# Reading a nanobody's interface with a response regulatory domain

The starting design is a nanobody that rests against a largely helical face of its target, a response regulatory domain-containing protein from Paracoccaceae, mainly through its CDR1 and CDR2 loops.

Target sequence: MEDAGLGADIGTLIIVENFVEADDLRDAFERFHLGPVVHIRSVEHAQAILAETRHRPQLVVLGVTPDADTAQDLLMEQHLRGARILVLNGPPPEVEPLGIAHLSRPYAEDDLNRAIRQLMS

Starting nanobody: QVQLQESGGGLVQAGGSLRLSCAASERILNLYGVGWFRQAPGREREFLAQIRTILGTTYYAESVKDRTTISRDNAKNTVYLEMNNLNADDTGIYFCAAVRRPSRDSASEYAYWGQGTQVTVSS

The two are predicted to dock like this:
Amino acid sequence: MEDAGLGADIGTLIIVENFVEADDLRDAFERFHLGPVVHIRSVEHAQAILAETRHRPQLVVLGVTPDADTAQDLLMEQHLRGARILVLNGPPPEVEPLGIAHLSRPYAEDDLNRAIRQLMS
Amino acid sequence: QVQLQESGGGLVQAGGSLRLSCAASERILNLYGVGWFRQAPGREREFLAQIRTILGTTYYAESVKDRTTISRDNAKNTVYLEMNNLNADDTGIYFCAAVRRPSRDSASEYAYWGQGTQVTVSS
Repeated sequence: MEDAGLGADIGTLIIVENFVEADDLRDAFERFHLGPVVHIRSVEHAQAILAETRHRPQLVVLGVTPDADTAQDLLMEQHLRGARILVLNGPPPEVEPLGIAHLSRPYAEDDLNRAIRQLMS
Repeated sequence: QVQLQESGGGLVQAGGSLRLSCAASERILNLYGVGWFRQAPGREREFLAQIRTILGTTYYAESVKDRTTISRDNAKNTVYLEMNNLNADDTGIYFCAAVRRPSRDSASEYAYWGQGTQVTVSS
């Protein structure tokens, strides 16, 4: 029987600079059973970790303002692998694409929970 | 694989605008980017604009950036090109194209192309 978890050492990857925000996000994602949660502060470090082929997160949170090409590359690769994406601090698109959600700072816990439910539906 | 179909071409008066649509046969979120090129007779295809699908970031050729807008509608699976203040040099065939890998303005890196739509600017 094939192991469905092969290569999945990370459940959720959080890319944010602020450690307090990261802790709040971790608590939420763990309540939704989306762990293990890994917190990285830059897209470049996240790329390095994900280049180790064992890491296939279900959810990637982008909460930094990186070089646009670098961010697009990381997010596209994860999206094509089936990961869900939460983008913090950007104008939401007119219509939210399936598997991608946007959440503007500042946000309340209820806003975050709603975004997570949308992503996981 | 992905099929792209342009529409909205035709005859436009100088000083007018064009509005082109590109419908994709699969979700545009499964493409790295969608771009627009054009080709005047006897010339190579010229990059005009690209939109990245995940973040919606846009890129424009310097020569047209002040009068050009690329946009998308994920629900309709469609990418749009608007260009204003047209002149005779804008006459040509306009192509929608897509990449699945990082690329921006190099036509040779675009794997999927529409058939093109003719735009003719009259004086």

Numbering runs sequentially along each chain, without an antibody scheme. The binder's Ile54 and Leu55 sit in a hydrophobic patch that includes target Leu75, Met76, Val87 and Ile100. Binder Arg52 and Arg104 form salt bridges with target Asp69, while CDR1 hydrogen-bonds to target Gln72, Asp73 and His79.

All structures and effects on binding are computed rather than measured, reflecting how a structure prediction model judges the interface.

## Mutant 1

What does P102N in CDR3 do to the starting design?

Result: It is predicted to weaken binding. Pro102 only grazes target Asp73, and the mutant cannot be placed reliably, so the contacts offer no explanation. The starting design remains the incumbent, the best so far and the basis of the next mutant.

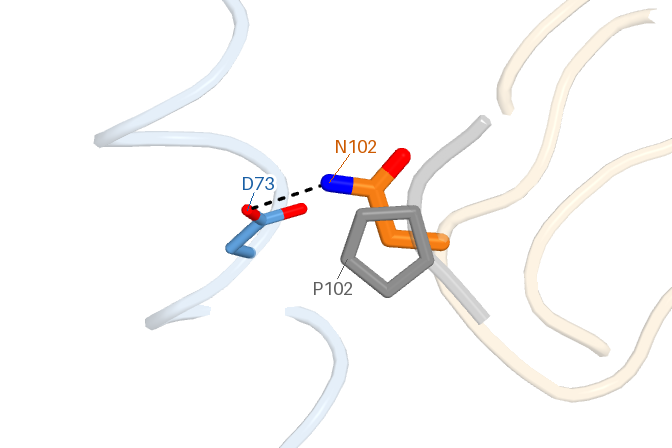
P102N beside target Asp73, with the old side chain gray, the new one orange and the target blue. Only one of the repeated predictions is pictured each time, with dashes for its possible hydrogen bonds; a bond that most other predictions lack is treated as absent in the text.

## Mutant 2

How does L31V, a smaller side chain in CDR1, fare?

Result: The replacement is predicted to destabilize the complex and is dropped. Leu31 hardly meets target Met76, and the mutant's pose is uncertain, leaving the cause unclear.

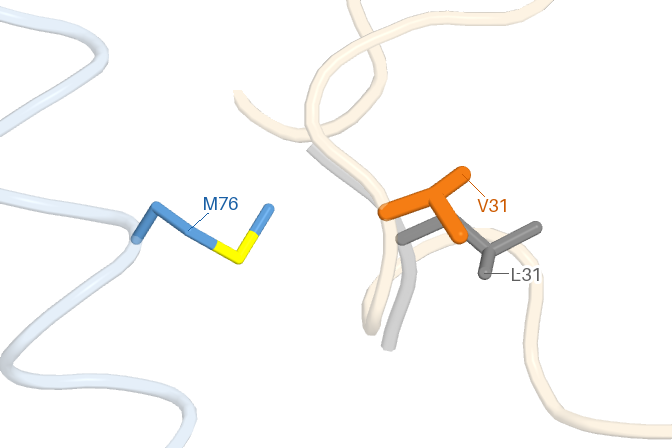
L31V near target Met76.

## Mutant 3

What about an aromatic ring there, L31F?

Result: This too is predicted to weaken binding, and the incumbent stands. No dependable pose emerges, and leucine's faint contact with target Met76 does not explain why.

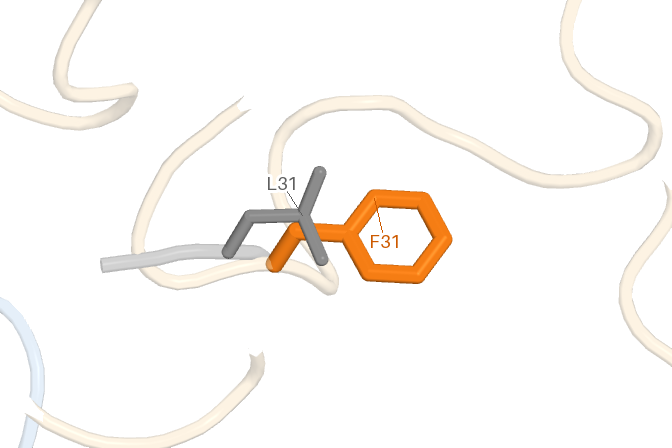
L31F, with no target residue close enough to draw.

## Mutant 4

What happens when L31V and P102N join S106D and E109A in CDR3?

Result: Together they are predicted to strengthen binding, and all four enter the incumbent. Val31 still brushes target Met76, Asn102 skims target Asp69 and Asp73, and binder positions 106 and 109 make no lasting contact before or after. Binder Asn30 gains a hydrogen bond to target His79. An indirect change in loop shape is plausible, but no single replacement can take the credit.

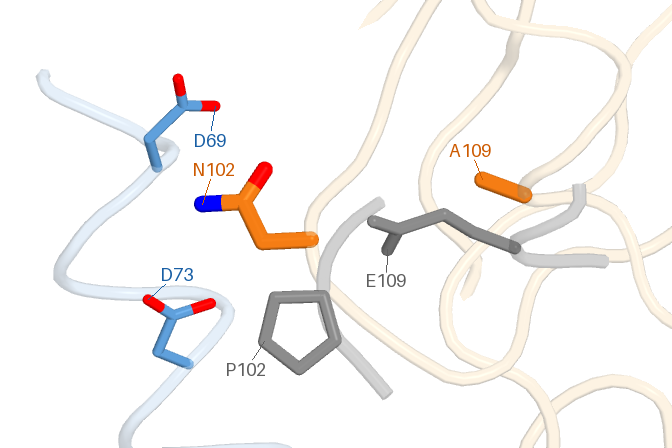
P102N and E109A with target Asp69 and Asp73.

## Mutant 5

What follows from I54R in CDR2?

Result: The replacement is predicted to destabilize the complex greatly, so Ile54 stays. Isoleucine lies against target Leu75, Met76, His79 and Ile100, whereas the mutant has no reliable placement. This mostly nonpolar site probably accommodates a long, charged side chain poorly.

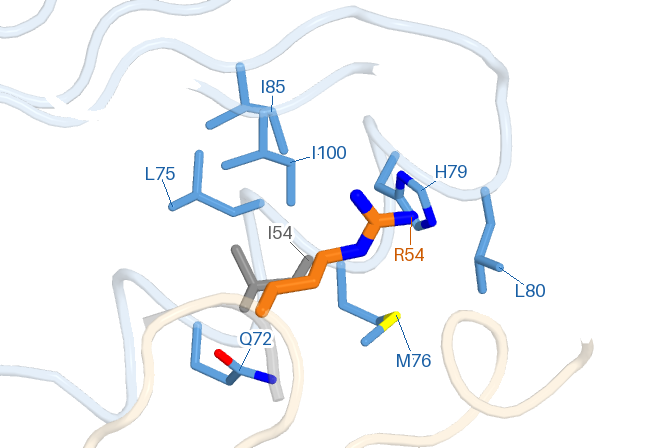
I54R laid onto the earlier pose, among target Leu75, Met76, His79 and Ile100.

## Mutant 6

How do I54L and the reversion N102P act together?

Result: They are predicted to weaken binding sharply and are discarded. Ile54's hydrophobic packing and Asn102's light contacts give way to an uncertain pose. Leucine's different branching may fit poorly, but the proline could also be responsible.

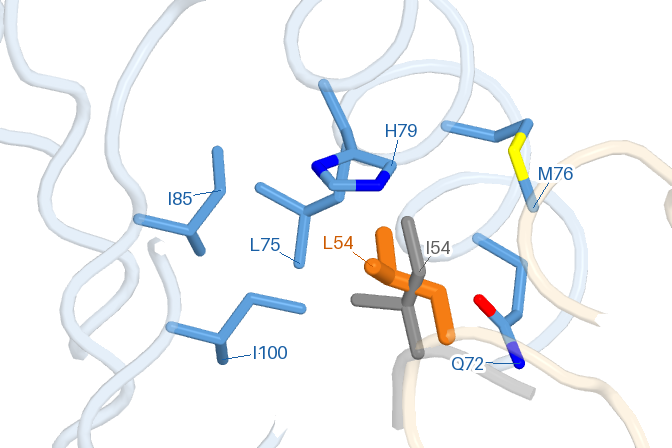
I54L among target Leu75, Met76, His79 and Ile100.

## Mutant 7

What is the effect of R52L in CDR2?

Result: It is predicted to stabilize the complex greatly, giving a new incumbent. Arg52's salt bridge to target Asp69 is exchanged for leucine packing against target Ala68 and Gln72.

Binder Tyr32, Thr53 and Asn102 gain hydrogen bonds to target Asp69, Gln72 and Asp73, respectively. Those from binder Tyr32 to target Asp73 and binder Tyr59 to target Asp69 disappear, as does binder Leu29's packing against target His79. A compact nonpolar side chain may let the loops settle better, outweighing the salt bridge.

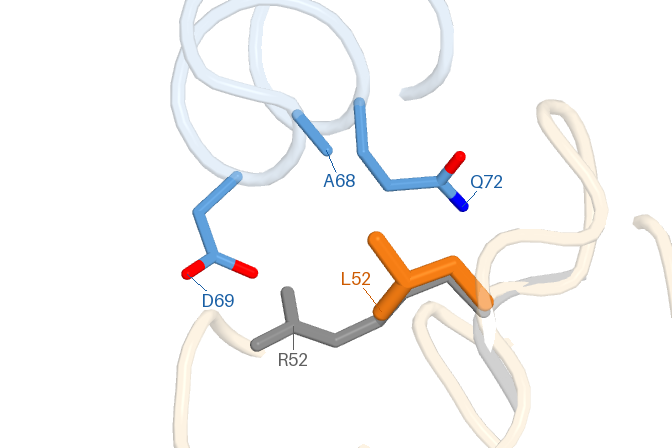
R52L with target Ala68, Asp69 and Gln72.

## Mutant 8

What do L29S and Y32F do in CDR1?

Result: The pair is predicted to strengthen binding and is carried forward. Ser29 gives up leucine's packing against target Ile100 but still hydrogen-bonds to target His79. Phe32 packs against target Asp69 where tyrosine formed hydrogen bonds, and keeps the contacts with target Gln72 and Asp73.

Binder Ile54 and Asn74 gain hydrogen bonds to target His102 and Val95, respectively, and binder Leu55 gains packing against target Val87. The benefit may come from this wider adjustment, which either replacement could drive.

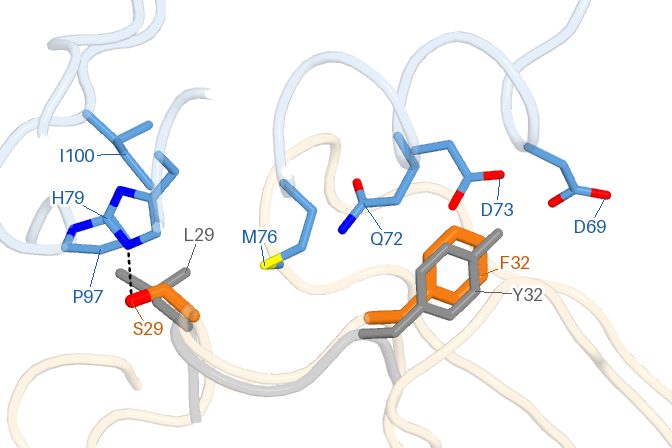
Y32F and L29S with target Asp69, Gln72, Asp73, His79 and Ile100.

## Mutant 9

How does the combination N30R, V31F, L52S and I54L compare?

Result: It is predicted to destabilize the complex severely, and the incumbent holds. Binder Asn30, Leu52 and Ile54 all make steady contacts in the incumbent, while the mutant's position is unresolved. Disturbed CDR2 packing is one possible cause among several.

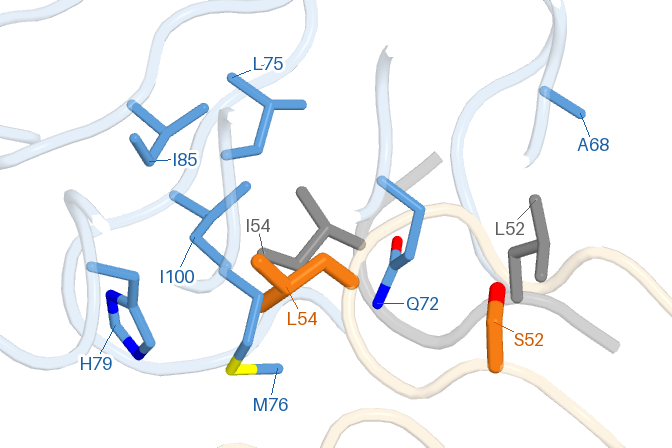
I54L and L52S with target Ala68, Gln72, Leu75 and Met76.

## Mutant 10

What comes of N30K, L52K, T53V and L55V?

Result: These replacements are predicted to weaken binding greatly, and none is kept. With no trustworthy pose, only chemistry offers clues: Val53 lacks threonine's hydroxyl for bonding to target Gln72, and Val55 may not reach target Leu75 and Val87 as leucine does. The lysines may also contribute.

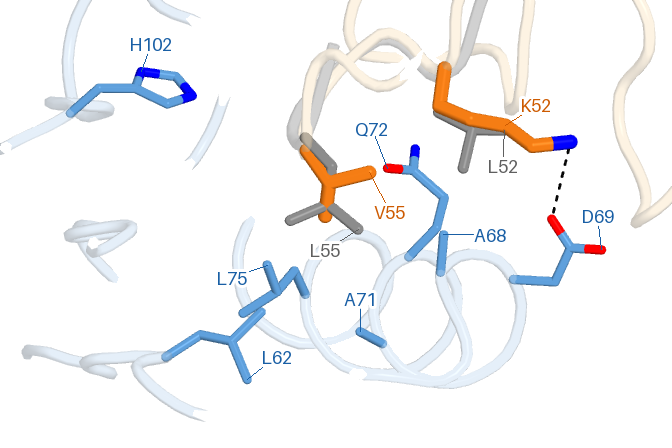
L55V and L52K with target Ala68, Ala71, Gln72 and Leu75.

## Mutant 11

What if S29G and V31F accompany the reversions F32Y and N102P?

Result: The set is predicted to destabilize the complex substantially and is rejected. Binder positions 29 and 30 lose their hydrogen bonds to target His79, and Pro102 touches target Asp73 without asparagine's bond. Phe31, like valine, only grazes target Met76. Tyr32 regains hydrogen bonds to target Asp69, apparently too little to compensate.

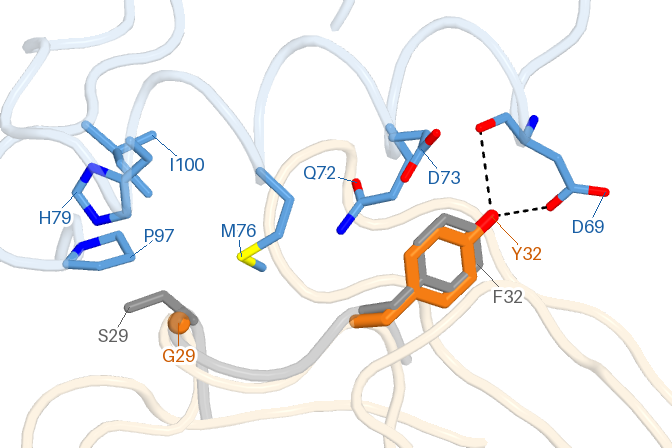
F32Y and S29G with target Asp69, Gln72, Asp73 and His79.

## Mutant 12

How does L52Q fare alongside the reversions S29L, F32Y and N102P?

Result: Binding is predicted to weaken greatly, leaving the incumbent unchanged. Leu29 rests against target Pro97, while Tyr32 and Gln52 pack only against target Gln72. Binder positions 29 and 30 lose their hydrogen bonds to target His79, and positions 54 and 102 lose theirs to target His102 and Asp73, respectively. These scattered losses probably add up.

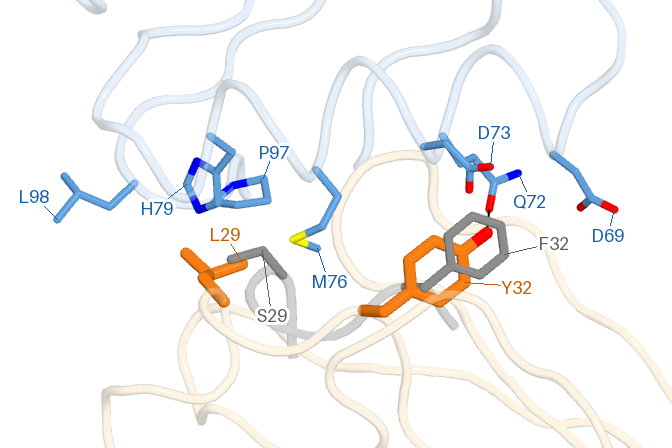
F32Y and S29L with target Gln72, His79 and Pro97.

## Mutant 13

What does I54S do on its own?

Result: It is predicted to weaken binding severely, so isoleucine is retained. The mutant cannot be positioned with confidence. Serine is probably too small and polar to replace the packing against target Leu75, Met76 and Ile100, consistent with the hydrophobic preference suggested by I54R.

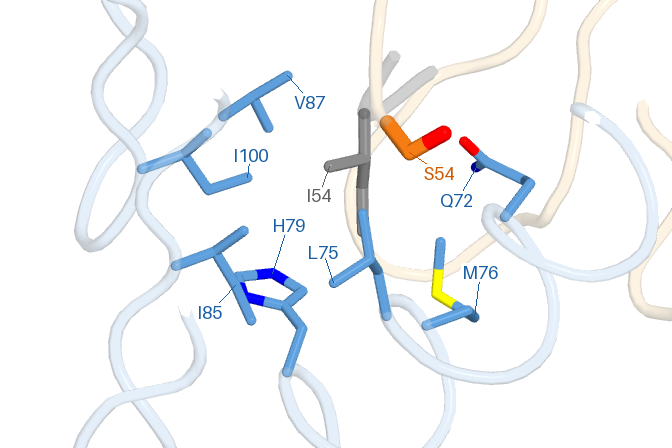
I54S laid onto the earlier pose, among target Leu75, Met76, His79 and Ile100.

## Mutant 14

What happens with V31S and the reversion L52R?

Result: The pair is predicted to destabilize the complex greatly and is set aside. Leu52 packs against target Ala68 and Gln72, but the mutant yields no clear pose. Undoing R52L is a likely cause, although V31S may contribute.

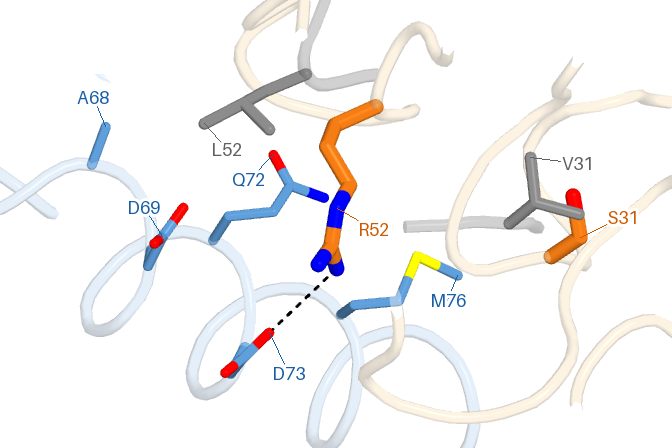
L52R and V31S with target Ala68, Asp69, Gln72 and Met76.

## Mutant 15

How does R104Y in CDR3 affect the complex?

Result: It is predicted to weaken binding sharply, and Arg104 stays. The salt bridge to target Asp69 disappears, and tyrosine finds no lasting contact. Binder Tyr59 gains a hydrogen bond to that aspartate, seemingly a poor substitute for the charge pair.

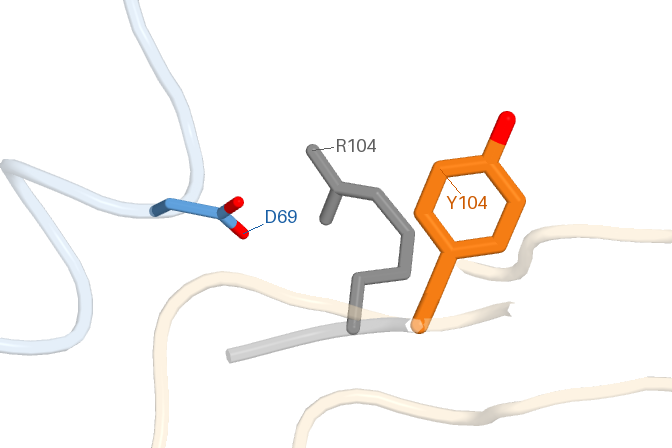
R104Y beside target Asp69.

## What the target wants

The best design is mutant 8, predicted to bind far more strongly than the start. It carries L29S, L31V, Y32F, R52L, P102N, S106D and E109A.

Final nanobody: QVQLQESGGGLVQAGGSLRLSCAASERISNVFGVGWFRQAPGREREFLAQILTILGTTYYAESVKDRTTISRDNAKNTVYLEMNNLNADDTGIYFCAAVRRNSRDDASAYAYWGQGTQVTVSS

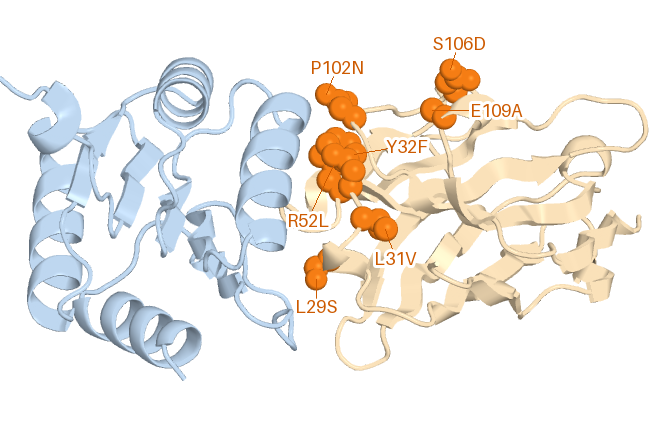
The final complex, target pale blue and binder pale orange, with side chains that differ from the start as orange spheres.

The predictions favor a hydrophobic CDR2, with Leu52 against target Ala68 and Gln72, and Ile54 and Leu55 in the patch around target Leu75. They also favor a positive charge at binder position 104, paired with target Asp69.

Around this core, the favored design places small polar side chains, Ser29 and Asn30, at target His79. Its Phe32 ring lies across target Asp69, Gln72 and Asp73, and its Asn102 hydrogen-bonds to target Asp73. Support for these choices and for Leu55 comes from combined replacements, and P102N and L31V are each unfavorable alone in the starting design.

The predictions most clearly disfavor arginine or serine at binder position 54, arginine at 52, and exchanging the charge at 104 for tyrosine.